# Mutating a minibinder against a transposase

The target was a transposase, or possibly a single domain of it.

Target sequence: MAMNGVGCRGNSPHYGRWPQHDFTSLKKLRPQSVTSRIQPGSDVIVCAEMDEQWGYVGAKSRQRWLFYAYDSLRKTVVAHVFGERTMATLGRLMSLLSPFDVVIWMTDGWPLYESRLKGKLHVISKRYTQRIERHNLNLRQHLARLGRKSLSFSKSVELHDKVIGHYLNIKHYQ

Starting binder sequence: DEEFYESLRRLLEDAEAGKMTKKEVAREAARILRKALSSGIDANDRRFQEAAEEFLARLEEIFSQ

Predicted starting complex, target first:
Amino acid sequence: MAMNGVGCRGNSPHYGRWPQHDFTSLKKLRPQSVTSRIQPGSDVIVCAEMDEQWGYVGAKSRQRWLFYAYDSLRKTVVAHVFGERTMATLGRLMSLLSPFDVVIWMTDGWPLYESRLKGKLHVISKRYTQRIERHNLNLRQHLARLGRKSLSFSKSVELHDKVIGHYLNIKHYQ
Amino acid sequence: DEEFYESLRRLLEDAEAGKMTKKEVAREAARILRKALSSGIDANDRRFQEAAEEFLARLEEIFSQ
């Protein structure tokens, strides 16, 4: 069944009912890394909040970070990438964001954000870290349910990324 | 730069009164913020950053209802 007409709050049961016996179908997924809900040429993003969330594939020593940007006014994740916690990974996120008309960039005080956002209107806010923590909690709860029921997904970078990307596609991109 | 802060306040009043869509608010906010920067307001200025943060928090509250 196509996921487009069945959001997390539609007729679908809970998250724990992802089709685990249907791993071949998950591997065929090509989740978007950028939202379709915001049109780069006509819509303005007043504030893009950026953050990174720790994760791993297989063992905890095999880190795989999720970097994302969030439009707080529209309550929509704009784009995401996976990688190591480095300037290169952040640069890939910024490339995906480049078509969007962003006015304010908001982050915590991580020096790589400050370095990459030189020349832009950059606000460092501890209040927004509390709002990001609320959003991160919902994502972490979803991933914890999947991880507990789908340990084999955590051993493959491809499946790790596709499971999270599929969630973001359902919740934010489509 | 009191004109900038008054413009943000007036935008919030209009948004709270239900006079504007999210799209309209985003465009007007961009215009106000960019005009302030082009007039020479330092983006790193503490008052500016606090006002921007407060403005964004208020908009989120308004559109959370």

Every structure and outcome described here was computed, and none rests on a binding measurement.

## 1. Q49M

Gln49, in the binder's third helix, hydrogen-bonded to the backbone of target His122 and rested against Val123, both in a strand. With methionine in its place, the mutant ranked about level with the starting design, which was kept.

Met49 only grazed target Val123, Ile124 and Ser125, and its side chain could not make glutamine's hydrogen bond. Elsewhere, binder Glu53 lost its salt bridge to target Arg127, while binder Leu59 and Glu60 met target Leu73. Either the lost interactions mattered little or the new ones offset them.

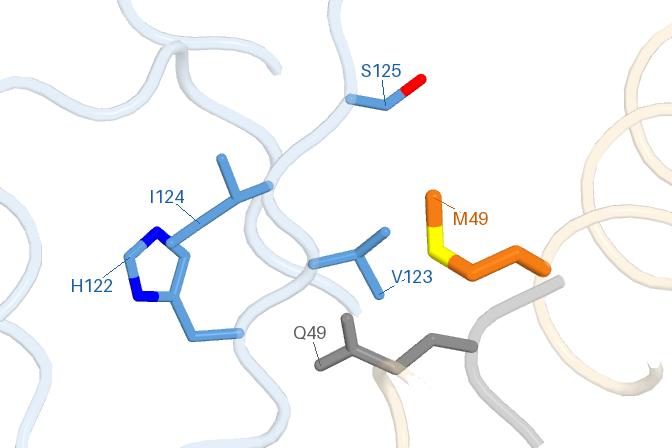
The Q49M site beside target His122 to Ser125, with the old side chain in gray, the new one in orange and target residues in blue. The close-ups each come from a single predicted structure, whose polar contacts are dashed; some don't hold up in repeat predictions, and the text doesn't count them.

## 2. F63I

Near the end of the third helix, binder Phe63 lay against Leu73 in a target loop. Exchanging it for isoleucine left predicted binding essentially unchanged, and the mutation was not retained.

Ile63 covered the same leucine, joined by binder Leu59, and binder Glu53 gained a hydrogen bond to the backbone of target Arg127. A branched hydrophobic side chain apparently served this spot as well as an aromatic ring.

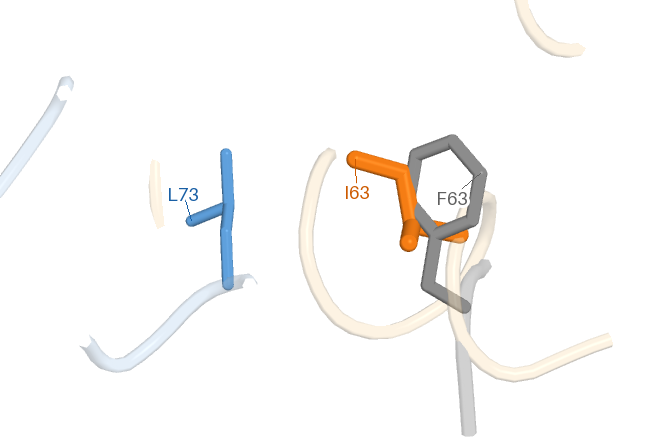
The F63I mutation next to target Leu73.

## 3. F48W and E60Y

Both positions were in the third helix. Binder Phe48 touched target Leu121, while binder Glu60 lay along target Arg131 and formed a salt bridge with it. The double mutant performed much like the starting design in silico and was set aside.

Trp48 kept the contact with Leu121. Tyr60 gave up the salt bridge and settled against target Ser72 and His135, while binder Glu61 came up against Arg131. The interface seemed able to accommodate both larger rings, although a gain from one could have masked a loss from the other.

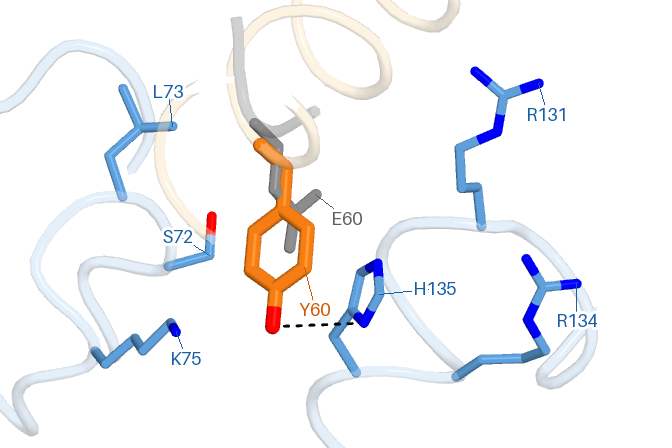
The E60Y mutation among target Ser72, Leu73, Lys75, Arg131, Arg134 and His135.

## 4. R34N

Arg34, in the binder's second helix, formed a salt bridge with Asp101 in a target loop. Changing it to asparagine was predicted to diminish binding, so the arginine stayed.

Asn34 had no stable contact with the target. Being shorter and uncharged, it could not replace the ion pair, which was probably helping to secure the second helix in this version of the binder.

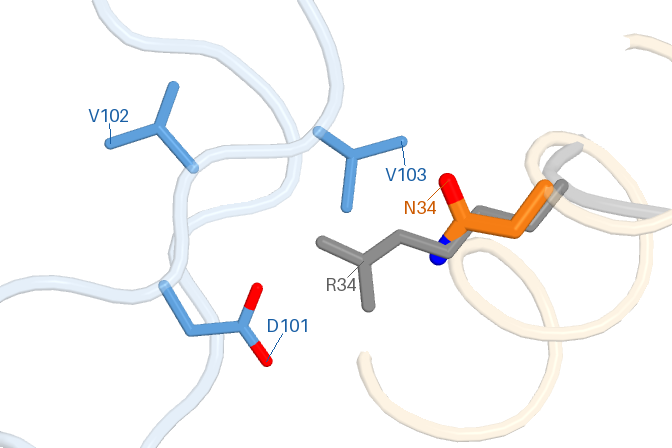
The R34N mutation near target Asp101, Val102 and Val103.

## 5. R34T

Binder Arg34, the partner of target Asp101, was next changed to threonine. This mutant underperformed the starting design in silico and was dropped.

Thr34 also failed to engage the target consistently. Binder Leu33 gained a contact with target Leu121, and binder Gln49 a hydrogen bond to the backbone of target Ile124, but these apparently did not make up for the missing salt bridge.

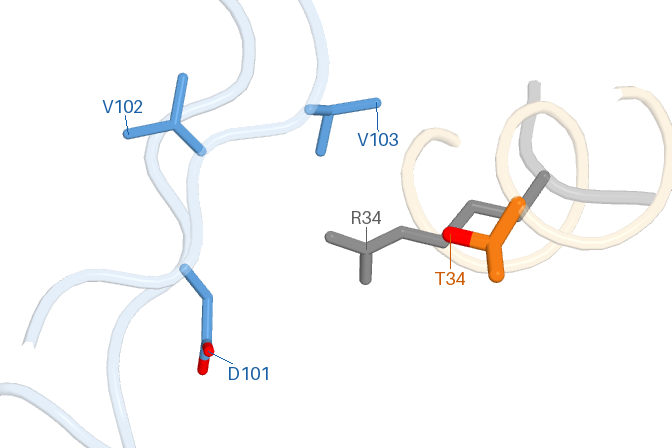
The R34T mutation with target Asp101, Val102 and Val103.

## 6. L56K and A57I

In the middle of the third helix, binder Leu56 sat against target Cys47, Ile104 and Tyr128. Its neighbor Ala57 only brushed the target helix carrying Arg127, Tyr128 and Arg131. Together, the mutations were predicted to boost binding, and this mutant became the best design so far.

Lys56 lay against target Cys47, Glu49 and Met106 and formed a salt bridge with Glu49, though its charge also came close to the positive Arg131. Ile57 reached target Arg127, whose long stem offers a nonpolar surface. Binder Lys22 additionally met target Leu73, and binder Glu53 met target Met106. The new ion pair or the fuller packing could have explained the gain, and this mutant alone could not separate them.

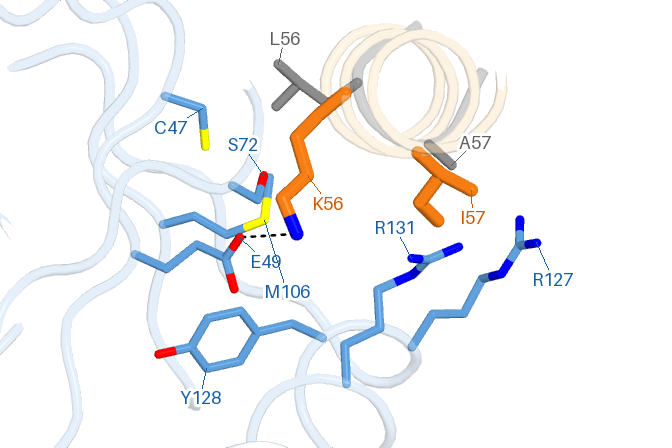
The L56K and A57I mutations with target Cys47, Glu49, Ser72, Met106, Arg127, Tyr128 and Arg131.

## 7. R34M

In the updated design, binder Arg34 still paired with target Asp101. Substituting methionine, which is long and flexible but uncharged, gave a mutant expected to be a far weaker binder. It was not carried forward.

The binder adopted a different pose, with Met34 against target Tyr128, Arg131 and Ile132. Losing the salt bridge may have loosened the original arrangement at this stage, while the new hydrophobic side chain favored another surface.

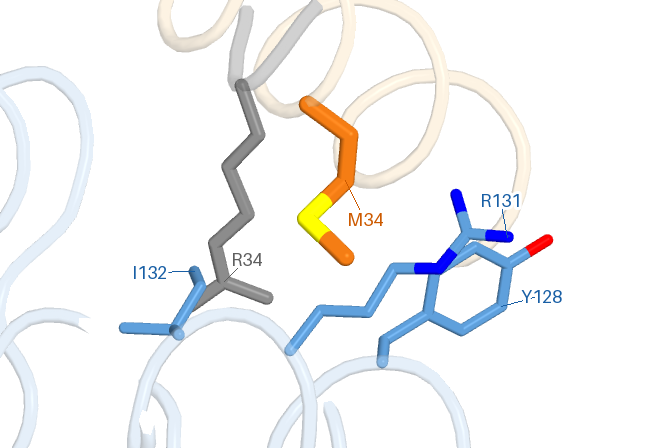
The R34M mutation by target Tyr128, Arg131 and Ile132, with the old binder overlaid on the new pose.

## 8. K23H and Q49N

Binder Lys23, in the second helix, was by now only in marginal contact with target Ser42 and Asp43. Binder Gln49 still hydrogen-bonded to the backbone of target His122 and touched Val123. The mutant ranked far lower than the best design so far, and neither mutation was kept.

His23 skimmed target Asp43 and Arg74. Asn49, one carbon shorter than glutamine, stayed against Val123 but lost the hydrogen bond, and binder Ala26 parted from target Val44. Since Q49M had shed the same bond without apparent cost, that loss was an unconvincing explanation by itself. Either mutation, or their combination, could have been responsible.

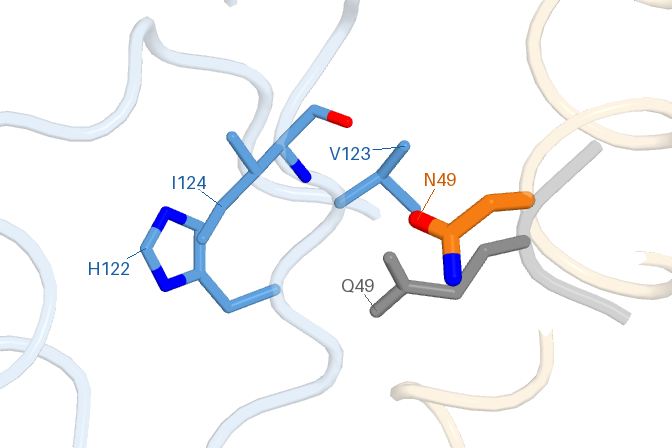
The Q49N mutation beside target His122, Val123 and Ile124.

## 9. A26R

Ala26, in the binder's second helix, made a small hydrophobic contact with Val44 in a target loop. With arginine here, the mutant outperformed the best design so far in silico and replaced it.

Arg26 stretched along target Val46 and Arg74. Binder Ala30 took over the contact with Val44, binder Arg34 gained target Val103, and binder Leu59 gained target Leu73. Binder Lys22 left Leu73, and binder Arg27 lost a hydrogen bond to the backbone of target Ser42. The benefit probably came from the long side chain's packing and the resettling around it, which seemingly outweighed having its positive charge near Arg74.

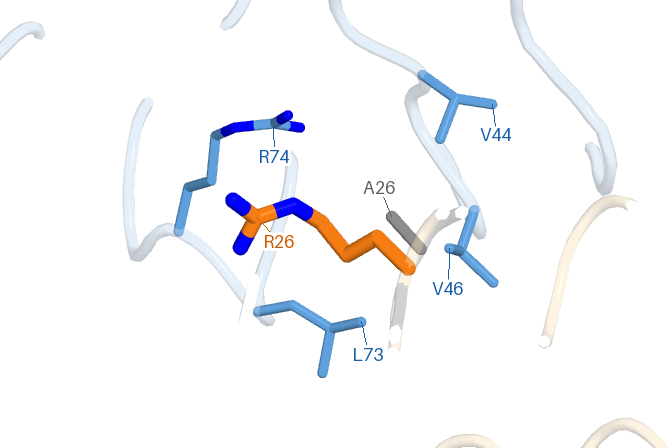
The A26R mutation with target Val44, Val46, Leu73 and Arg74.

## 10. L59E

Binder Leu59, in the third helix, now rested against target Leu73. Mutating it to glutamate was predicted to diminish binding sharply, and the leucine was retained.

The complex could not be modelled with confidence, so no new contacts could be assigned. A plausible cause was the cost of placing a carboxylate, which needs water or polar partners, against a hydrophobic side chain.

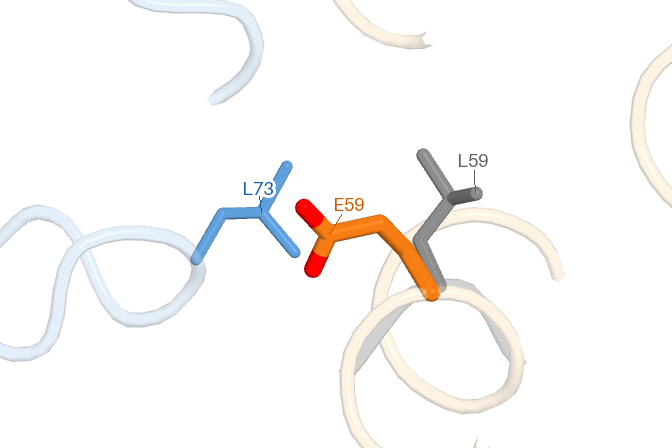
The L59E mutation near target Leu73, with the mutant superimposed on the earlier design's pose.

## 11. K56L

This mutation restored the original leucine at binder position 56, where lysine had been touching target Cys47, Glu49 and Met106 and forming a salt bridge with Glu49. The mutant ranked higher and became the best design so far, retaining Arg26 and Ile57.

Leu56 nestled among target Cys47, Ile104, Met106 and Tyr128, a largely hydrophobic patch that probably suited it better than it did a charged amine. Binder Ile57 gained contact with target Arg131, and binder Glu53 formed a salt bridge with target Arg127. Binder Glu60 left target Ser72 and the like-charged Glu49 and paired with target Lys75.

In hindsight, A57I was the likelier source of the gain in mutant 6, although the arrival of Arg26 in between made the comparison indirect.

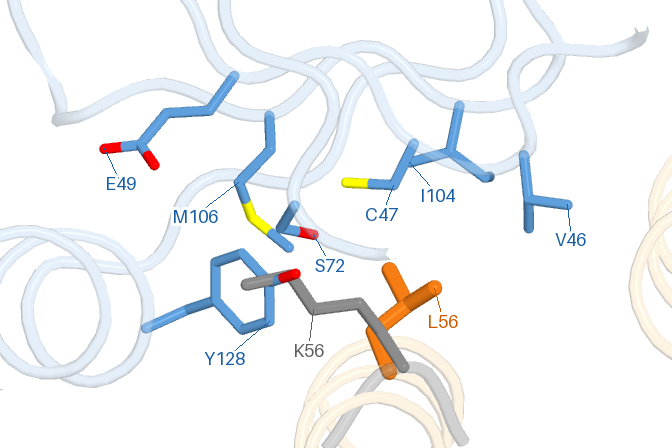
The K56L mutation among target Val46, Cys47, Glu49, Ser72, Ile104, Met106 and Tyr128.

## 12. R34N

Binder Arg34 now supplemented its salt bridge to target Asp101 with a hydrogen bond to the backbone of Val102 and a contact with Val103. In this setting, the change to asparagine made little difference to predicted binding, and the design kept its arginine.

Asn34 only just reached Val103. Binder Leu33 and Ala43 gained contacts with target Leu121, while binder Glu60 lost its salt bridge to target Lys75. The same mutation had ranked worse in mutant 4, so the added packing from Arg26 and Ile57 may have made the interface less dependent on Arg34.

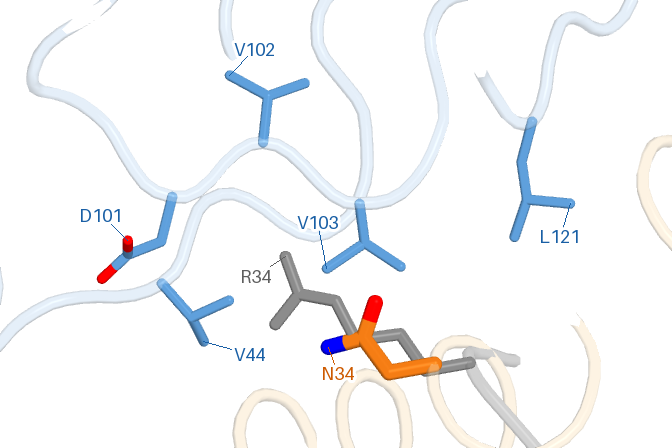
The R34N mutation with target Val44, Asp101, Val102, Val103 and Leu121.

## 13. A29L

Binder Ala29, in the second helix, sat against target Val46. Enlarging it to leucine produced a mutant that ranked far worse than the best design so far, and it was discarded.

Leu29 still touched Val46, and binder Leu33 gained target Leu121, but binder Arg34 slipped off target Val103 and binder Ile57 off target Arg127. Losses on both helices suggested that leucine was too bulky for this spot and shifted the binder.

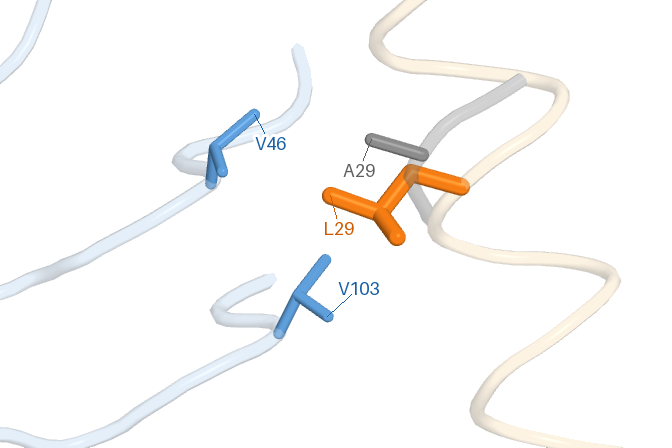
The A29L mutation beside target Val46 and Val103.

## 14. E61D and S64D

At the end of the third helix, binder Glu61 formed a salt bridge with target Arg131, and binder Ser64 hydrogen-bonded to target Lys75. With aspartate at both positions, the mutant held roughly the same rank and was not adopted.

The shorter Asp61 kept only a glancing contact with Arg131, whereas Asp64 formed a salt bridge with Lys75. The changes may have cancelled, or each may have mattered little at this edge of the interface.

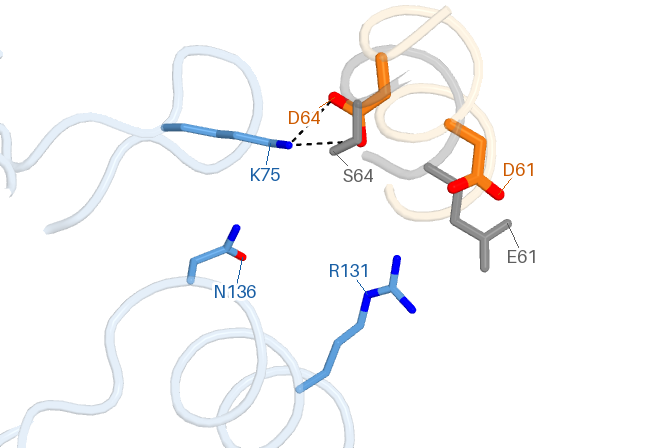
The E61D and S64D mutations with target Lys75, Arg131 and Asn136.

## 15. A52G

Ala52, within the binder's third helix, made only light contact with target Val123. The glycine mutant was expected to be a weaker binder, so alanine remained.

Gly52 had no lasting target contact, although binder Ala43 gained target Leu121 and binder Glu60 hydrogen-bonded to target His135. The contacts did little to explain the decline. Glycine's flexibility tends to destabilize helices, and removing the methyl group may also have left a small gap.

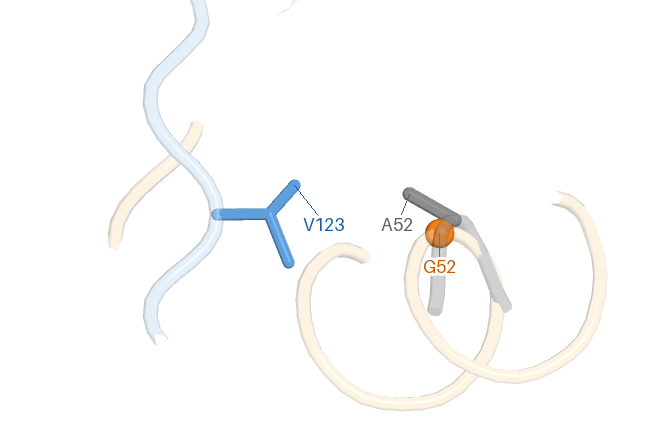
The A52G mutation next to target Val123.

## 16. R26V and E53Y

Binder Arg26 lay along target Val46 and Arg74. In the third helix, binder Glu53 sat against target Ser125, hydrogen-bonded to it and formed a salt bridge with Arg127. The double mutant underperformed by a wide margin in silico, leaving the best design so far unchanged.

Val26 touched target Val44 and Val46, and Tyr53 spread over target Met106, Val123, Ser125 and Ile132 without glutamate's polar bonds. Binder Ala43 gained target Leu121, but binder Ala30, Leu56 and Ile57 lost target Val44, Tyr128 and Arg127, respectively. The new hydrophobic contacts seemed to come at the expense of the existing fit, though neither mutation could be blamed individually.

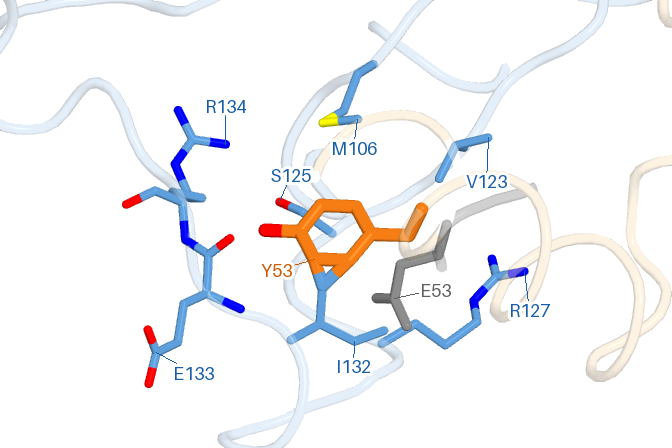
The E53Y mutation among target Met106, Val123, Ser125, Arg127, Ile132, Glu133 and Arg134.

## 17. L33M

Binder Leu33, in the second helix, lay against target Val103 and Ile104. Methionine here neither boosted nor diminished predicted binding appreciably, and the leucine was kept.

Met33 preserved both contacts and extended to target Leu121. This hydrophobic surface apparently accepted either shape, with no clear reward for the extra reach.

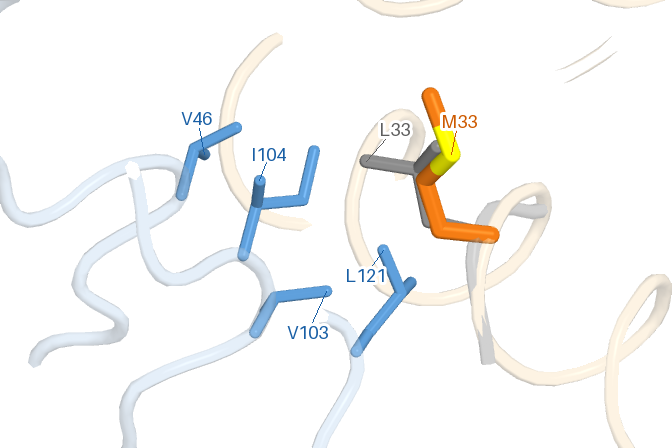
The L33M mutation with target Val46, Val103, Ile104 and Leu121.

## What this target wants from a binder

The best design overall was mutant 11, which differed from the start only by A26R and A57I. It ranked far higher than the starting design, and its interface was predicted with confidence.

Final binder sequence: DEEFYESLRRLLEDAEAGKMTKKEVRREAARILRKALSSGIDANDRRFQEAAEEFLIRLEEIFSQ

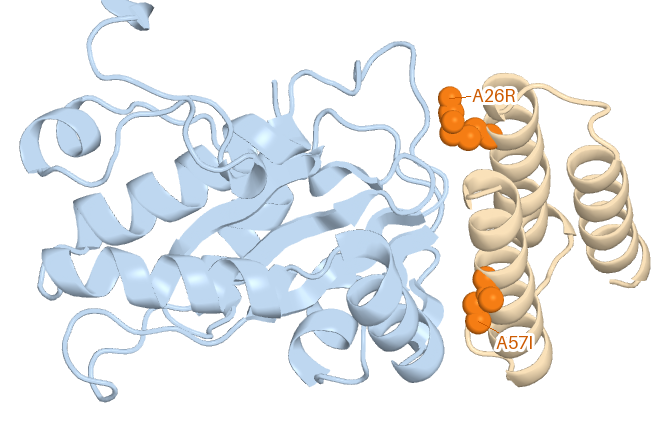
The whole final complex, with the target in pale blue, the binder in pale orange and the side chains that differ from the start as orange spheres.

The predictions favored a hydrophobic center supplied by the binder's second and third helices. Leu56 suited the patch of target Cys47, Ile104, Met106 and Tyr128, and Ile57 covered the helix bearing target Arg127 and Arg131. Binder Leu59 and Phe63 shared target Leu73, Leu33 covered target Val103 and Ile104, and Leu37 and Phe48 met target Leu121. Positions 33 and 63 accepted another hydrophobic side chain. Beside target Val46, the predictions favored a long arginine at binder position 26 and a small alanine at 29.

Polar contacts surrounded this center. Binder Glu53, Glu54, Glu60 and Glu61 paired with the positive patch of target Arg127, Arg131 and Lys75, and binder Gln49 bonded to a target strand's backbone, although several of these interactions could be traded without apparent cost. Arginine was the safest choice at binder position 34, opposite target Asp101, even if it mattered less in the final design.

The predictions argued against glutamate at binder position 59, lysine in place of Leu56, added bulk at 29 and glycine at 52. They also disfavored the pairs K23H with Q49N and R26V with E53Y. Overall, they favored side chains that extended the packing while leaving the existing fit of both helices intact.